# Reshaping a helical minibinder against an SRPBCC family protein

The target is an SRPBCC family protein from Pseudomonadota: METLIETDRATIFDILADLRHYGDWLPHSLVFKGTTAISPGPIGVGTTYVETSPWGTRRGVVTVIDRPDRIAYWQPMTLSPRWLGTVFVRVEDSLAPVGFSTLLRRDLQLRFRGVVTLAAPIVARSFVSEIERIQKWLKSHAEARTAAAAVT

The starting design is an 88-residue minibinder: MSRAKRLAFAYFVKHFAIFLKDDDDNDDDDKELIKLGEKAFKLLKDSDDEEEKKKEQDKFMDKLKKAKDDGDEEYYDTFRNLQNILKQ

A model of the two together, with the target as the first chain:
């Protein structure tokens, strides 16, 4: 999933890496109710977090931080009820310059275990829709930040 | 090892142990990794015994190092990320 954002890589990266403030720009949805239980210390490789929703719980860890180019997460989701199984989720964000703008590429890898495998196409579509929503809000927020800086 | 690095290592190890426990398809290596990971997390977070912390940290890393050759890519990636935390 690729999105062109009219600002620099560092601005976008710093928004993405700031897990404690995702609620400042990313509204709740059916599948996202906030990022909590963020492990102590600076955000970096090894930072853990929890994202709970009516569908289940994603327990994530930051696996790559390479400012301003890449950030990656491994966040398997245990479904509710638990007997439905697990959705194994990997996300990697890559930022590449395009003139003064940035091309954001978000790569999503899903693997399914258990009864949920029968609904895999529906679940996958839900994850893709959520990524599209996130990238729209991220683009709007990042560009607004740059526009505000240009006025001052 | 700094306190921040110790905590990052400990929480990452806990995360991996939870991941293995949530997987229905655990072999003997996974069961040992869960056991070692839970012990290492508790000691790294709670213990004052630096030798015991180092010993259990090393046991987990040694088991993970052996398991990564036969495991899914998550095992290798976890091993590399934990090594990087220790080297910083």
């Amino acid at each position: 999933m690729e999105t062109l954002i009219e600002t620099d890589r560092a601005t976008i990266f710093d928004i993405l890496a700031d897990l404690r403030h995702y609620g400042d720009w990313l509204p709740h949805s059916l599948v996202f109710k906030g990022t909590t239980a963020i492990s102590p210390g600076p955000i970096g490789v090894g930072t853990t977090y929890v994202e709970t929703s009516p569908w289940g719980t994603r327990r994530g860890v930051v696996t790559v931080i390479d400012r301003p180019d890449r950030i990656a997460y491994w966040q398997p989701m245990t479904l509710s009820p638990r007997w439905l199984g697990t959705v194994f989720v990997r996300v990697e964000d890559s930022l590449a310059p395009v003139g003064f703008s940035t091309l954001l590429r978000r790569d999503l890898q899903l693997r399914f275990r258990g009864v949920v495998t029968l609904a895999a196409p529906i679940v996958a579509r839900s994850f893709v829709s959520e990524i599209e929503r996130i990238q729209k809000w991220l683009k709007s927020h990042a560009e607004a930040r740059t526009a505000a800086a240009a006025v001052t | 090892m700094s306190r921040a690095k110790r905590l990052a290592f400990a929480y990452f190890v806990k995360h991996f142990a939870i991941f293995l426990k949530d997987d229905d398809d655990n072999d003997d290596d996974d069961k040992e990794l869960i056991k070692l990971g839970e012990k290492a997390f508790k000691l790294l977070k709670d213990s004052d015994d630096e030798e015991e912390k180092k010993k259990e940290q090393d046991k987990f890393m040694d088991k993970l190092k052996k398991a990564k050759d036969d495991g899914d890519e998550e095992y290798y990636d976890t091993f590399r990320n934990l090594q990087n935390i220790l080297k910083q």

The site lies mostly on the target's strands. Val61, Trp74 and Phe88, with Pro76 in a loop, offer nonpolar surface, while Arg59, Arg90, Arg111 and Arg113 supply positive charge. The binder meets this face mainly with helices 1 and 4.

All structures and binding changes here are computational predictions, not experimental observations. Each round makes substitutions in the parent sequence, the best design up to that point.

## Round 1: H15Q and F19V

Both positions are in binder helix 1. His15 lies against target Thr48, Arg59 and Gly60, hydrogen-bonding to the Arg59 backbone, and Phe19 rests on target Pro76 and Phe88. The pair comes out ahead in the prediction and is carried forward. Gln15 bonds to the target backbone at Tyr49 and Gly60, while Val19 sits against Arg59 and Pro76. An amide can both donate and accept hydrogen bonds, which plausibly suits exposed strand backbone, though either substitution could be responsible.

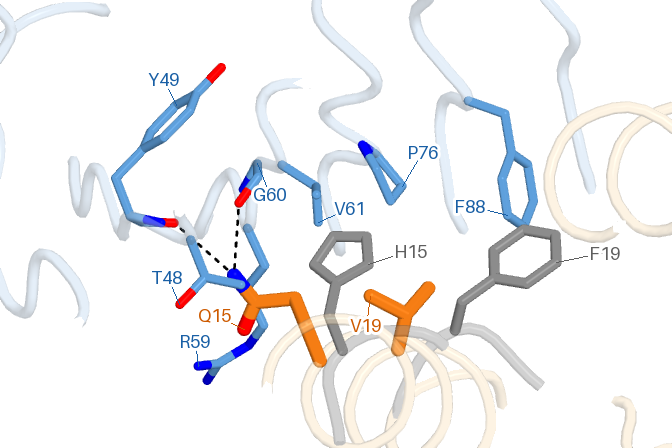
H15Q and F19V near target Tyr49, Arg59, Gly60 and Pro76, with old side chains gray, new ones orange and target residues blue. The close-ups each come from a single predicted structure, whose polar contacts are dashed; the text follows the consensus of the predictions, so the two can differ.

## Round 2: A8L, F12M and D77E

In binder helix 1, Ala8 touches target Gly46 and Phe12 covers target Val61; in helix 4, Asp77 pairs with target Arg90. This variant comes out far behind in the prediction, with no reliable placement on the target. Crowding by leucine or loss of the ring could be the cause.

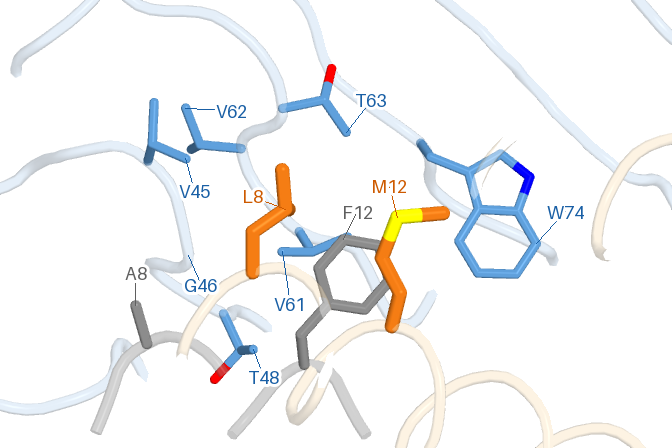
F12M and A8L beside target Val45, Gly46, Val61 and Trp74.

## Round 3: F12L and E74D

Binder Phe12 contacts target Val61, while Glu74 in helix 4 lies on target Phe88 and forms salt bridges with Arg111 and Arg113. The prediction puts the variant behind, and its position is uncertain. Both substitutions keep the chemical class but shorten the side chain, so reach may matter.

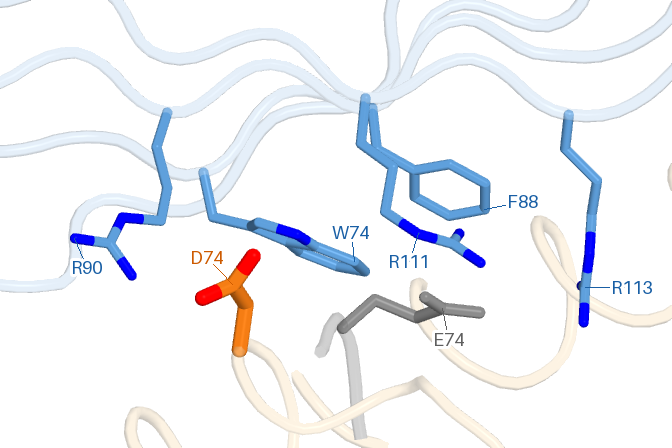
E74D, laid onto the parent's pose, near target Phe88, Arg111 and Arg113.

## Round 4: Y11F and V19L

Along binder helix 1, Tyr11 leans on target Ser39 and Pro40, and Val19 on Arg59 and Pro76. These modest changes come out far behind in the prediction. No dependable complex emerges, so contacts cannot explain the loss.

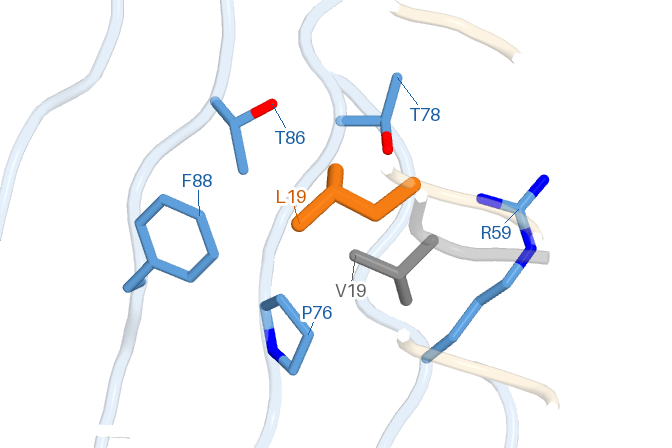
V19L among target Arg59, Pro76, Thr78 and Phe88.

## Round 5: F12R, D30K and D77E

Binder Phe12 sits on target Val61, Asp30 in helix 2 pairs with target Arg113, and Asp77 with target Arg90. In the prediction the trio falls far behind, without a settled binding mode. Adding positive charge opposite an arginine-rich face is a likely liability.

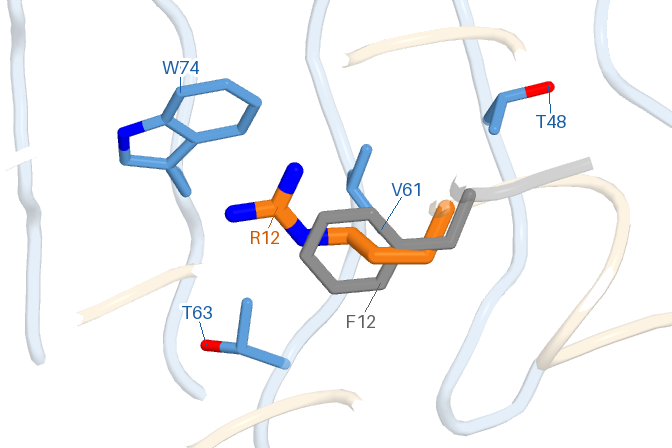
F12R, superposed on the parent's pose, near target Val61, Thr63 and Trp74.

## Round 6: D22E and N81E

Asp22, at the end of binder helix 1, forms a salt bridge with target Arg59 and contacts Thr78 and Arg82. Asn81 in helix 4 touches target Thr63. The variant comes out far ahead in the prediction and becomes the parent sequence.

Glu22 keeps the salt bridge and also lies along Arg59. Glu81 hydrogen-bonds to target Thr63 and gains a salt bridge with Arg90. Elsewhere, binder Asp23 gains a bond to target Thr86, while Tyr11 leaves the Ser39–Pro40 loop. Long acidic side chains probably suit these arginines, offering both opposite charge and methylene groups to lie against them, but the two contributions cannot be separated.

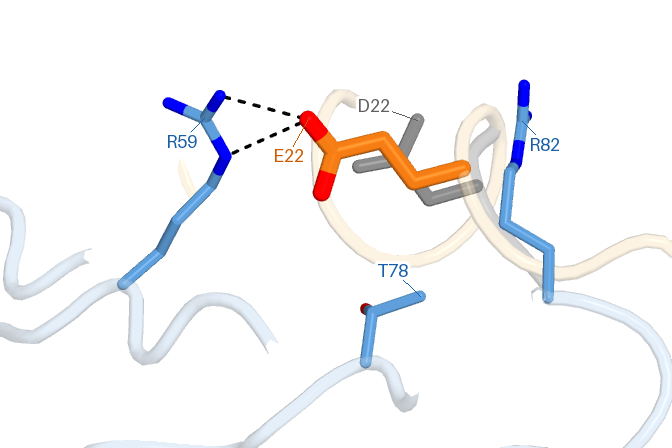
D22E with target Arg59, Thr78 and Arg82.

## Round 7: L20W, N26E and Q88Y

Binder Leu20 in helix 1 and Asn26 in the following loop only graze target Arg113; the terminal Gln88 has no lasting contact. The result is far behind in the prediction. Trp20 reaches target Phe88 and Arg113, but Glu26 and Tyr88 find no partner, and binder Gln15 loses its bond to target Tyr49. The large ring may disturb the seating of helix 1.

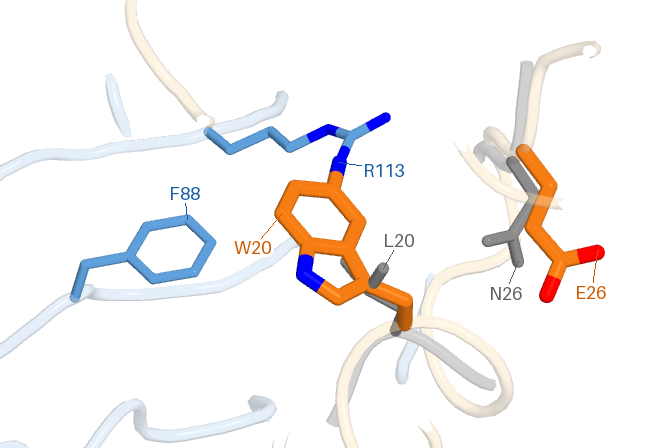
L20W and N26E near target Phe88 and Arg113.

## Round 8: L20Q and Y75R

Binder Leu20 brushes target Arg113, while Tyr75 in helix 4 hydrogen-bonds to that arginine and rests on Phe88. Together they come out far behind in the prediction, and the binder cannot be placed with confidence. Arg75 might repel target Arg113.

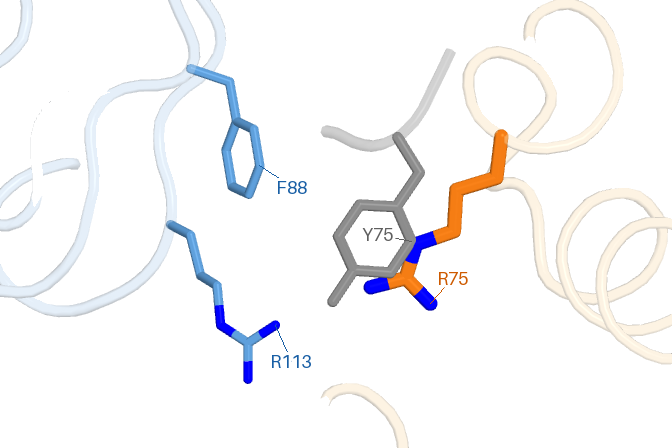
Y75R, overlaid on the parent's pose, beside target Phe88 and Arg113.

## Round 9: F12A, D24E and E74Y

Binder Phe12 now spans target Val61, Thr63 and Trp74. Loop residue Asp24 touches target Arg82, and Glu74 lies on Phe88 and pairs with Arg113. This combination comes out behind in the prediction. Ala12 retains only Trp74, Glu24 stays on Arg82, and Tyr74 spreads along the target strand around Phe88. The wider contact apparently does not repay the lost ring and salt bridge.

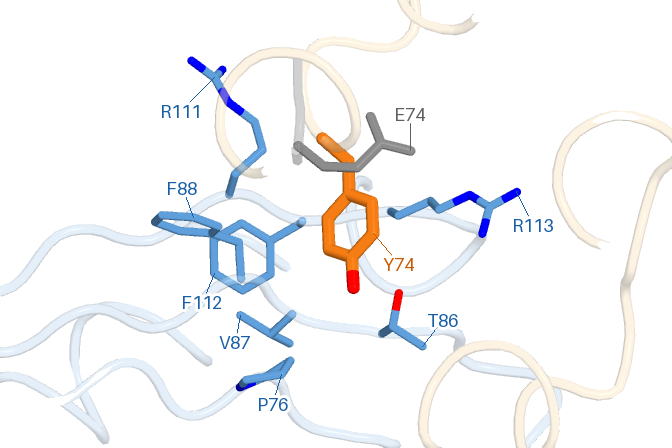
E74Y against target Thr86, Val87, Phe88, Arg111 and Arg113.

## Round 10: K21E, D27W and D77K

Binder Lys21 in helix 1 makes a backbone hydrogen bond with target Arg82, loop residue Asp27 skims Arg113, and Asp77 now pairs with Arg111. The prediction leaves this variant far behind, with no trustworthy docking arrangement. Reversing the charge that faces target Arg111 is one plausible cause.

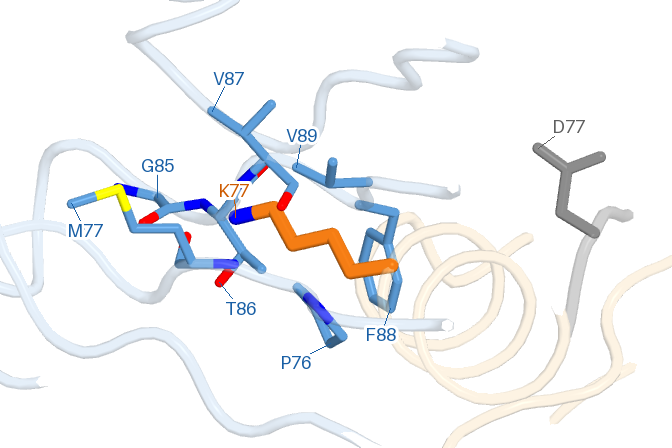
D77K, laid onto the parent's pose, with target Pro76, Thr86, Val87 and Phe88.

## Round 11: V19W and E81M

Binder Val19 touches target Arg59 and Pro76, and Glu81 bonds to Thr63 and Arg90. These substitutions come out far behind in the prediction. Trp19 adds contact with target Trp74, but the binder shifts, and Met81 merely touches Thr63. Too much bulk at 19, the missing salt bridge at 81, or both may be responsible.

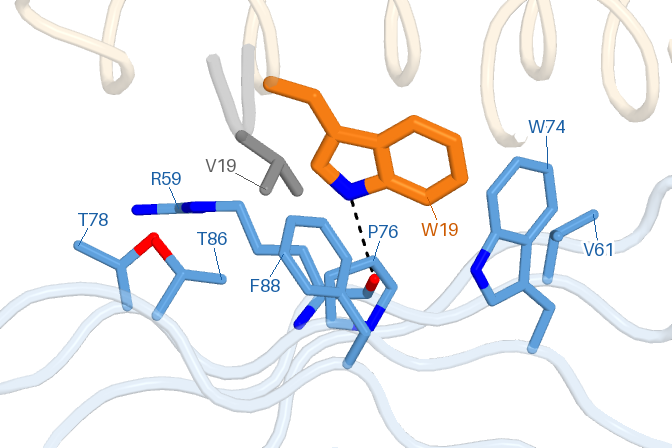
V19W among target Arg59, Trp74, Pro76 and Phe88.

## Round 12: A8G and E73Q

Binder Ala8 sits against target Val45, and Glu73 in helix 4 makes marginal contact with Arg111. Here the variant comes out behind in the prediction. The binder moves, Gly8 only skims target Gly46 and Thr48, and Gln73 has no stable partner. Glycine removes a methyl group and tends to loosen helices, which could explain the slippage.

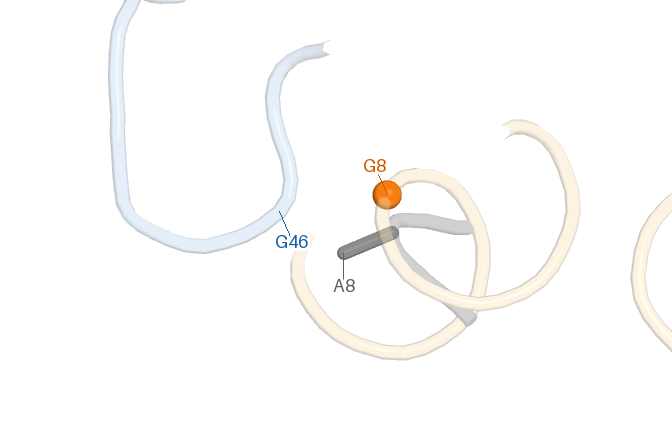
A8G near target Gly46, with the old binder laid onto the new pose.

## Round 13: E22H and D77W

Binder Glu22 and Asp77 form salt bridges with target Arg59 and Arg111, respectively. Replacing them puts the design far behind in the prediction. His22 bonds to the target's Leu79 backbone and Trp77 lies on Arg111, but both salt bridges are gone. Aromatic rings seem poor replacements for these charge pairs.

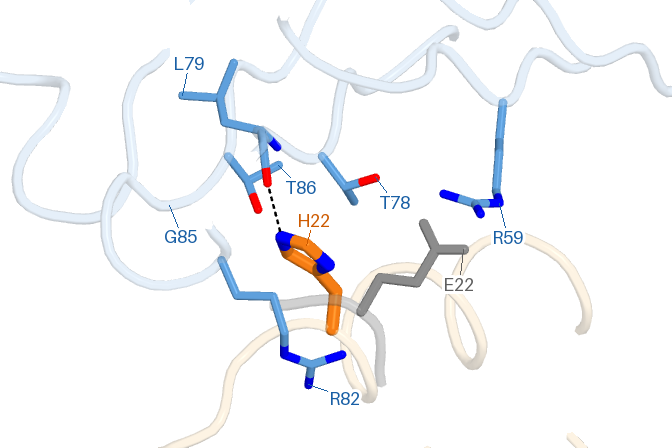
E22H with target Arg59, Thr78, Leu79 and Arg82.

## Round 14: E22K and E81R

Binder Glu22 pairs with target Arg59, and Glu81 with target Arg90. The double charge reversal comes out far behind in the prediction and yields no credible complex. Two attractions presumably become repulsions.

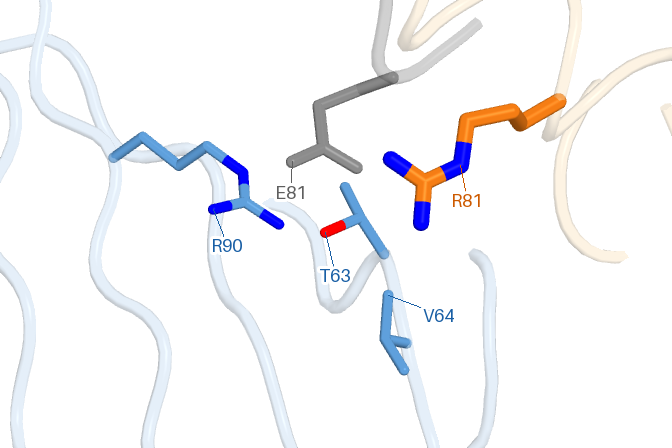
E81R, superposed on the parent's pose, near target Thr63 and Arg90.

## Round 15: A8L and Y75L

Binder Ala8 contacts target Val45, while Tyr75 engages target Phe88 and Arg113. With both as leucine, the design is far behind in the prediction and its placement unresolved. A8L also appeared in round 2, suggesting limited room at position 8.

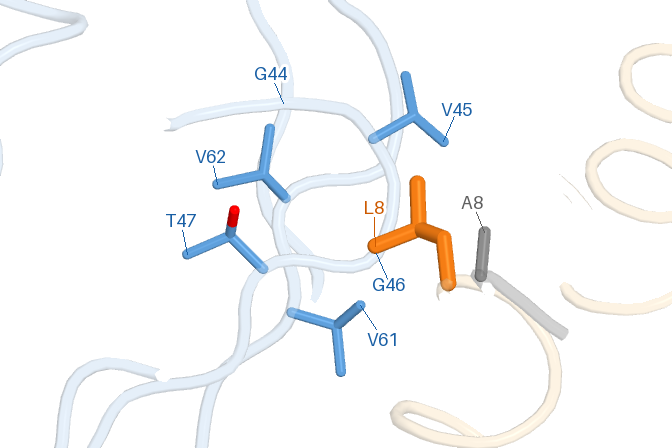
A8L, overlaid on the parent's pose, beside target Val45, Gly46 and Val61.

## Round 16: L7Y, Y11N and D77Q

In binder helix 1, Leu7 has no persistent contact and Tyr11 just brushes target Gly46 and Thr48. Asp77 pairs with target Arg111. The set comes out ahead in the prediction, and all three substitutions enter the parent sequence.

Tyr7 hydrogen-bonds to target Ser39 and the Pro40 backbone, and Asn11 to the Gly46 backbone. Gln77 trades its salt bridge for hydrogen bonds to both Arg90 and Arg111. Well-placed polar groups probably secure the start of helix 1, although no substitution is tested alone. Position 77 appears not to require a charge.

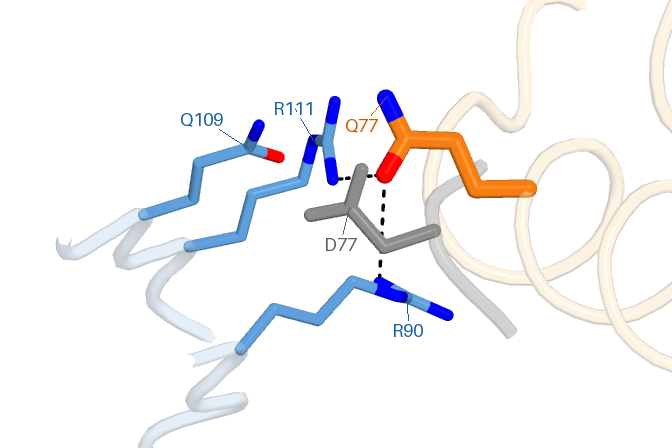
D77Q with target Arg90, Gln109 and Arg111.

## Round 17: A17V, N26L and Y75L

Binder Ala17 in helix 1 and Asn26 in the loop make no sustained contact, and Tyr75 now only hydrogen-bonds to target Arg113. The variant comes out about level in the prediction, so the parent sequence stays. None of the new side chains engages the target. The Tyr75 bond looks dispensable here, which points toward A8L in round 15, although the parent differed then.

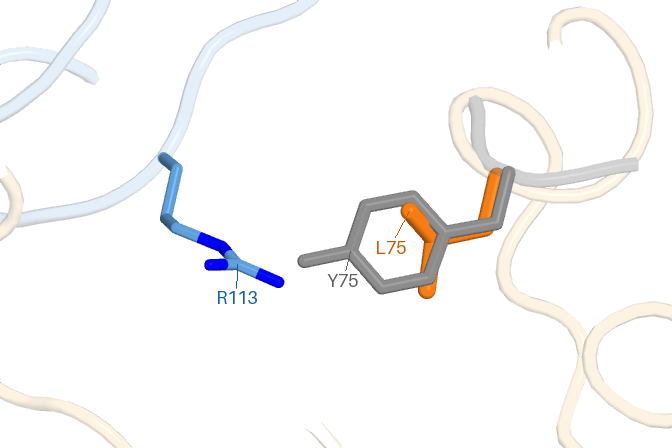
Y75L near target Arg113.

## Round 18: F12I and D25N

Binder Phe12 covers target Val61, Thr63 and Trp74, and loop residue Asp25 lightly touches Arg113. The pair lands far behind in the prediction. Asn25 gains a bond to the target's Trp83 backbone, but Ile12 reaches only Gly46 and Val61, and binder Tyr7 loses its hydrogen bonds. A branched side chain may seat the helix less well than a flat ring.

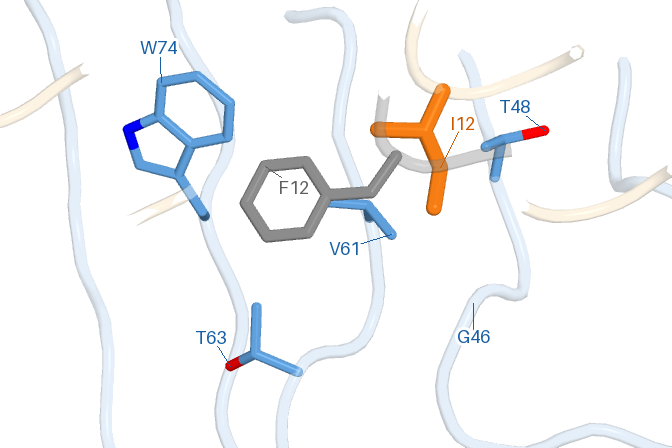
F12I among target Gly46, Val61, Thr63 and Trp74.

## Round 19: F12I and D46N

The substitution at binder Phe12, over target Val61, Thr63 and Trp74, is now paired with one at Asp46, a helix 2 residue with no steady role at the interface. This too comes out far behind in the prediction. Ile12 keeps target Val61 and Trp74 but loses Thr63, and binder Tyr7 lets go of Pro40. Since Asn46 also lacks a partner, F12I is the likeliest cause in both rounds.

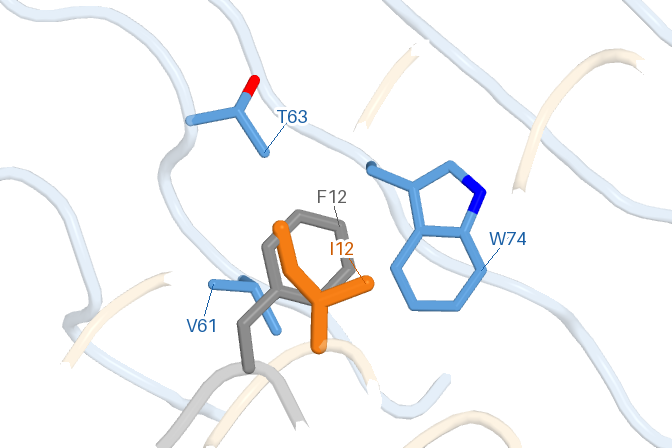
F12I with target Val61, Thr63 and Trp74.

## The final design

The best design comes from round 16 and carries L7Y, Y11N, H15Q, F19V, D22E, D77Q and N81E. It comes out far ahead of the start in the prediction, with a confidently modelled interface.

Its sequence is: MSRAKRYAFANFVKQFAIVLKEDDDNDDDDKELIKLGEKAFKLLKDSDDEEEKKKEQDKFMDKLKKAKDDGDEEYYQTFRELQNILKQ

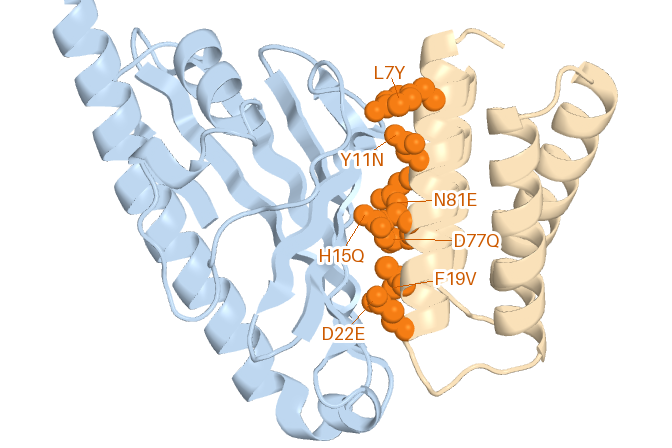
The whole final complex, with the target pale blue, the binder pale orange and side chains that differ from the start as orange spheres.

## What this target wants from a binder

The predictions favor a closely fitted helix 1. Binder Phe12 lies over target Val61, Thr63 and Trp74, and every variant replacing it falls behind. Its neighbors are best kept compact, with Ala8 against target Val45 and Val19 against Arg59, Trp74 and Pro76. Binder positions 7, 11 and 15 suit hydrogen-bonding side chains, here tyrosine, asparagine and glutamine, that reach exposed target backbone.

Opposite the target's arginines, the predictions favor acids and amides with enough reach: binder Glu22 for Arg59, Glu81 for Arg90, and Glu74 and Gln77 for Arg90 and Arg111. Binder Asp30 pairs with target Arg113, while Tyr75 appears less important.

They disfavor positive charge facing those arginines, glycine or leucine at binder position 8, and bulkier residues at 19 and 20, even when these add contacts. Because substitutions always came in groups, these preferences are inferences, firmest where a pattern recurs.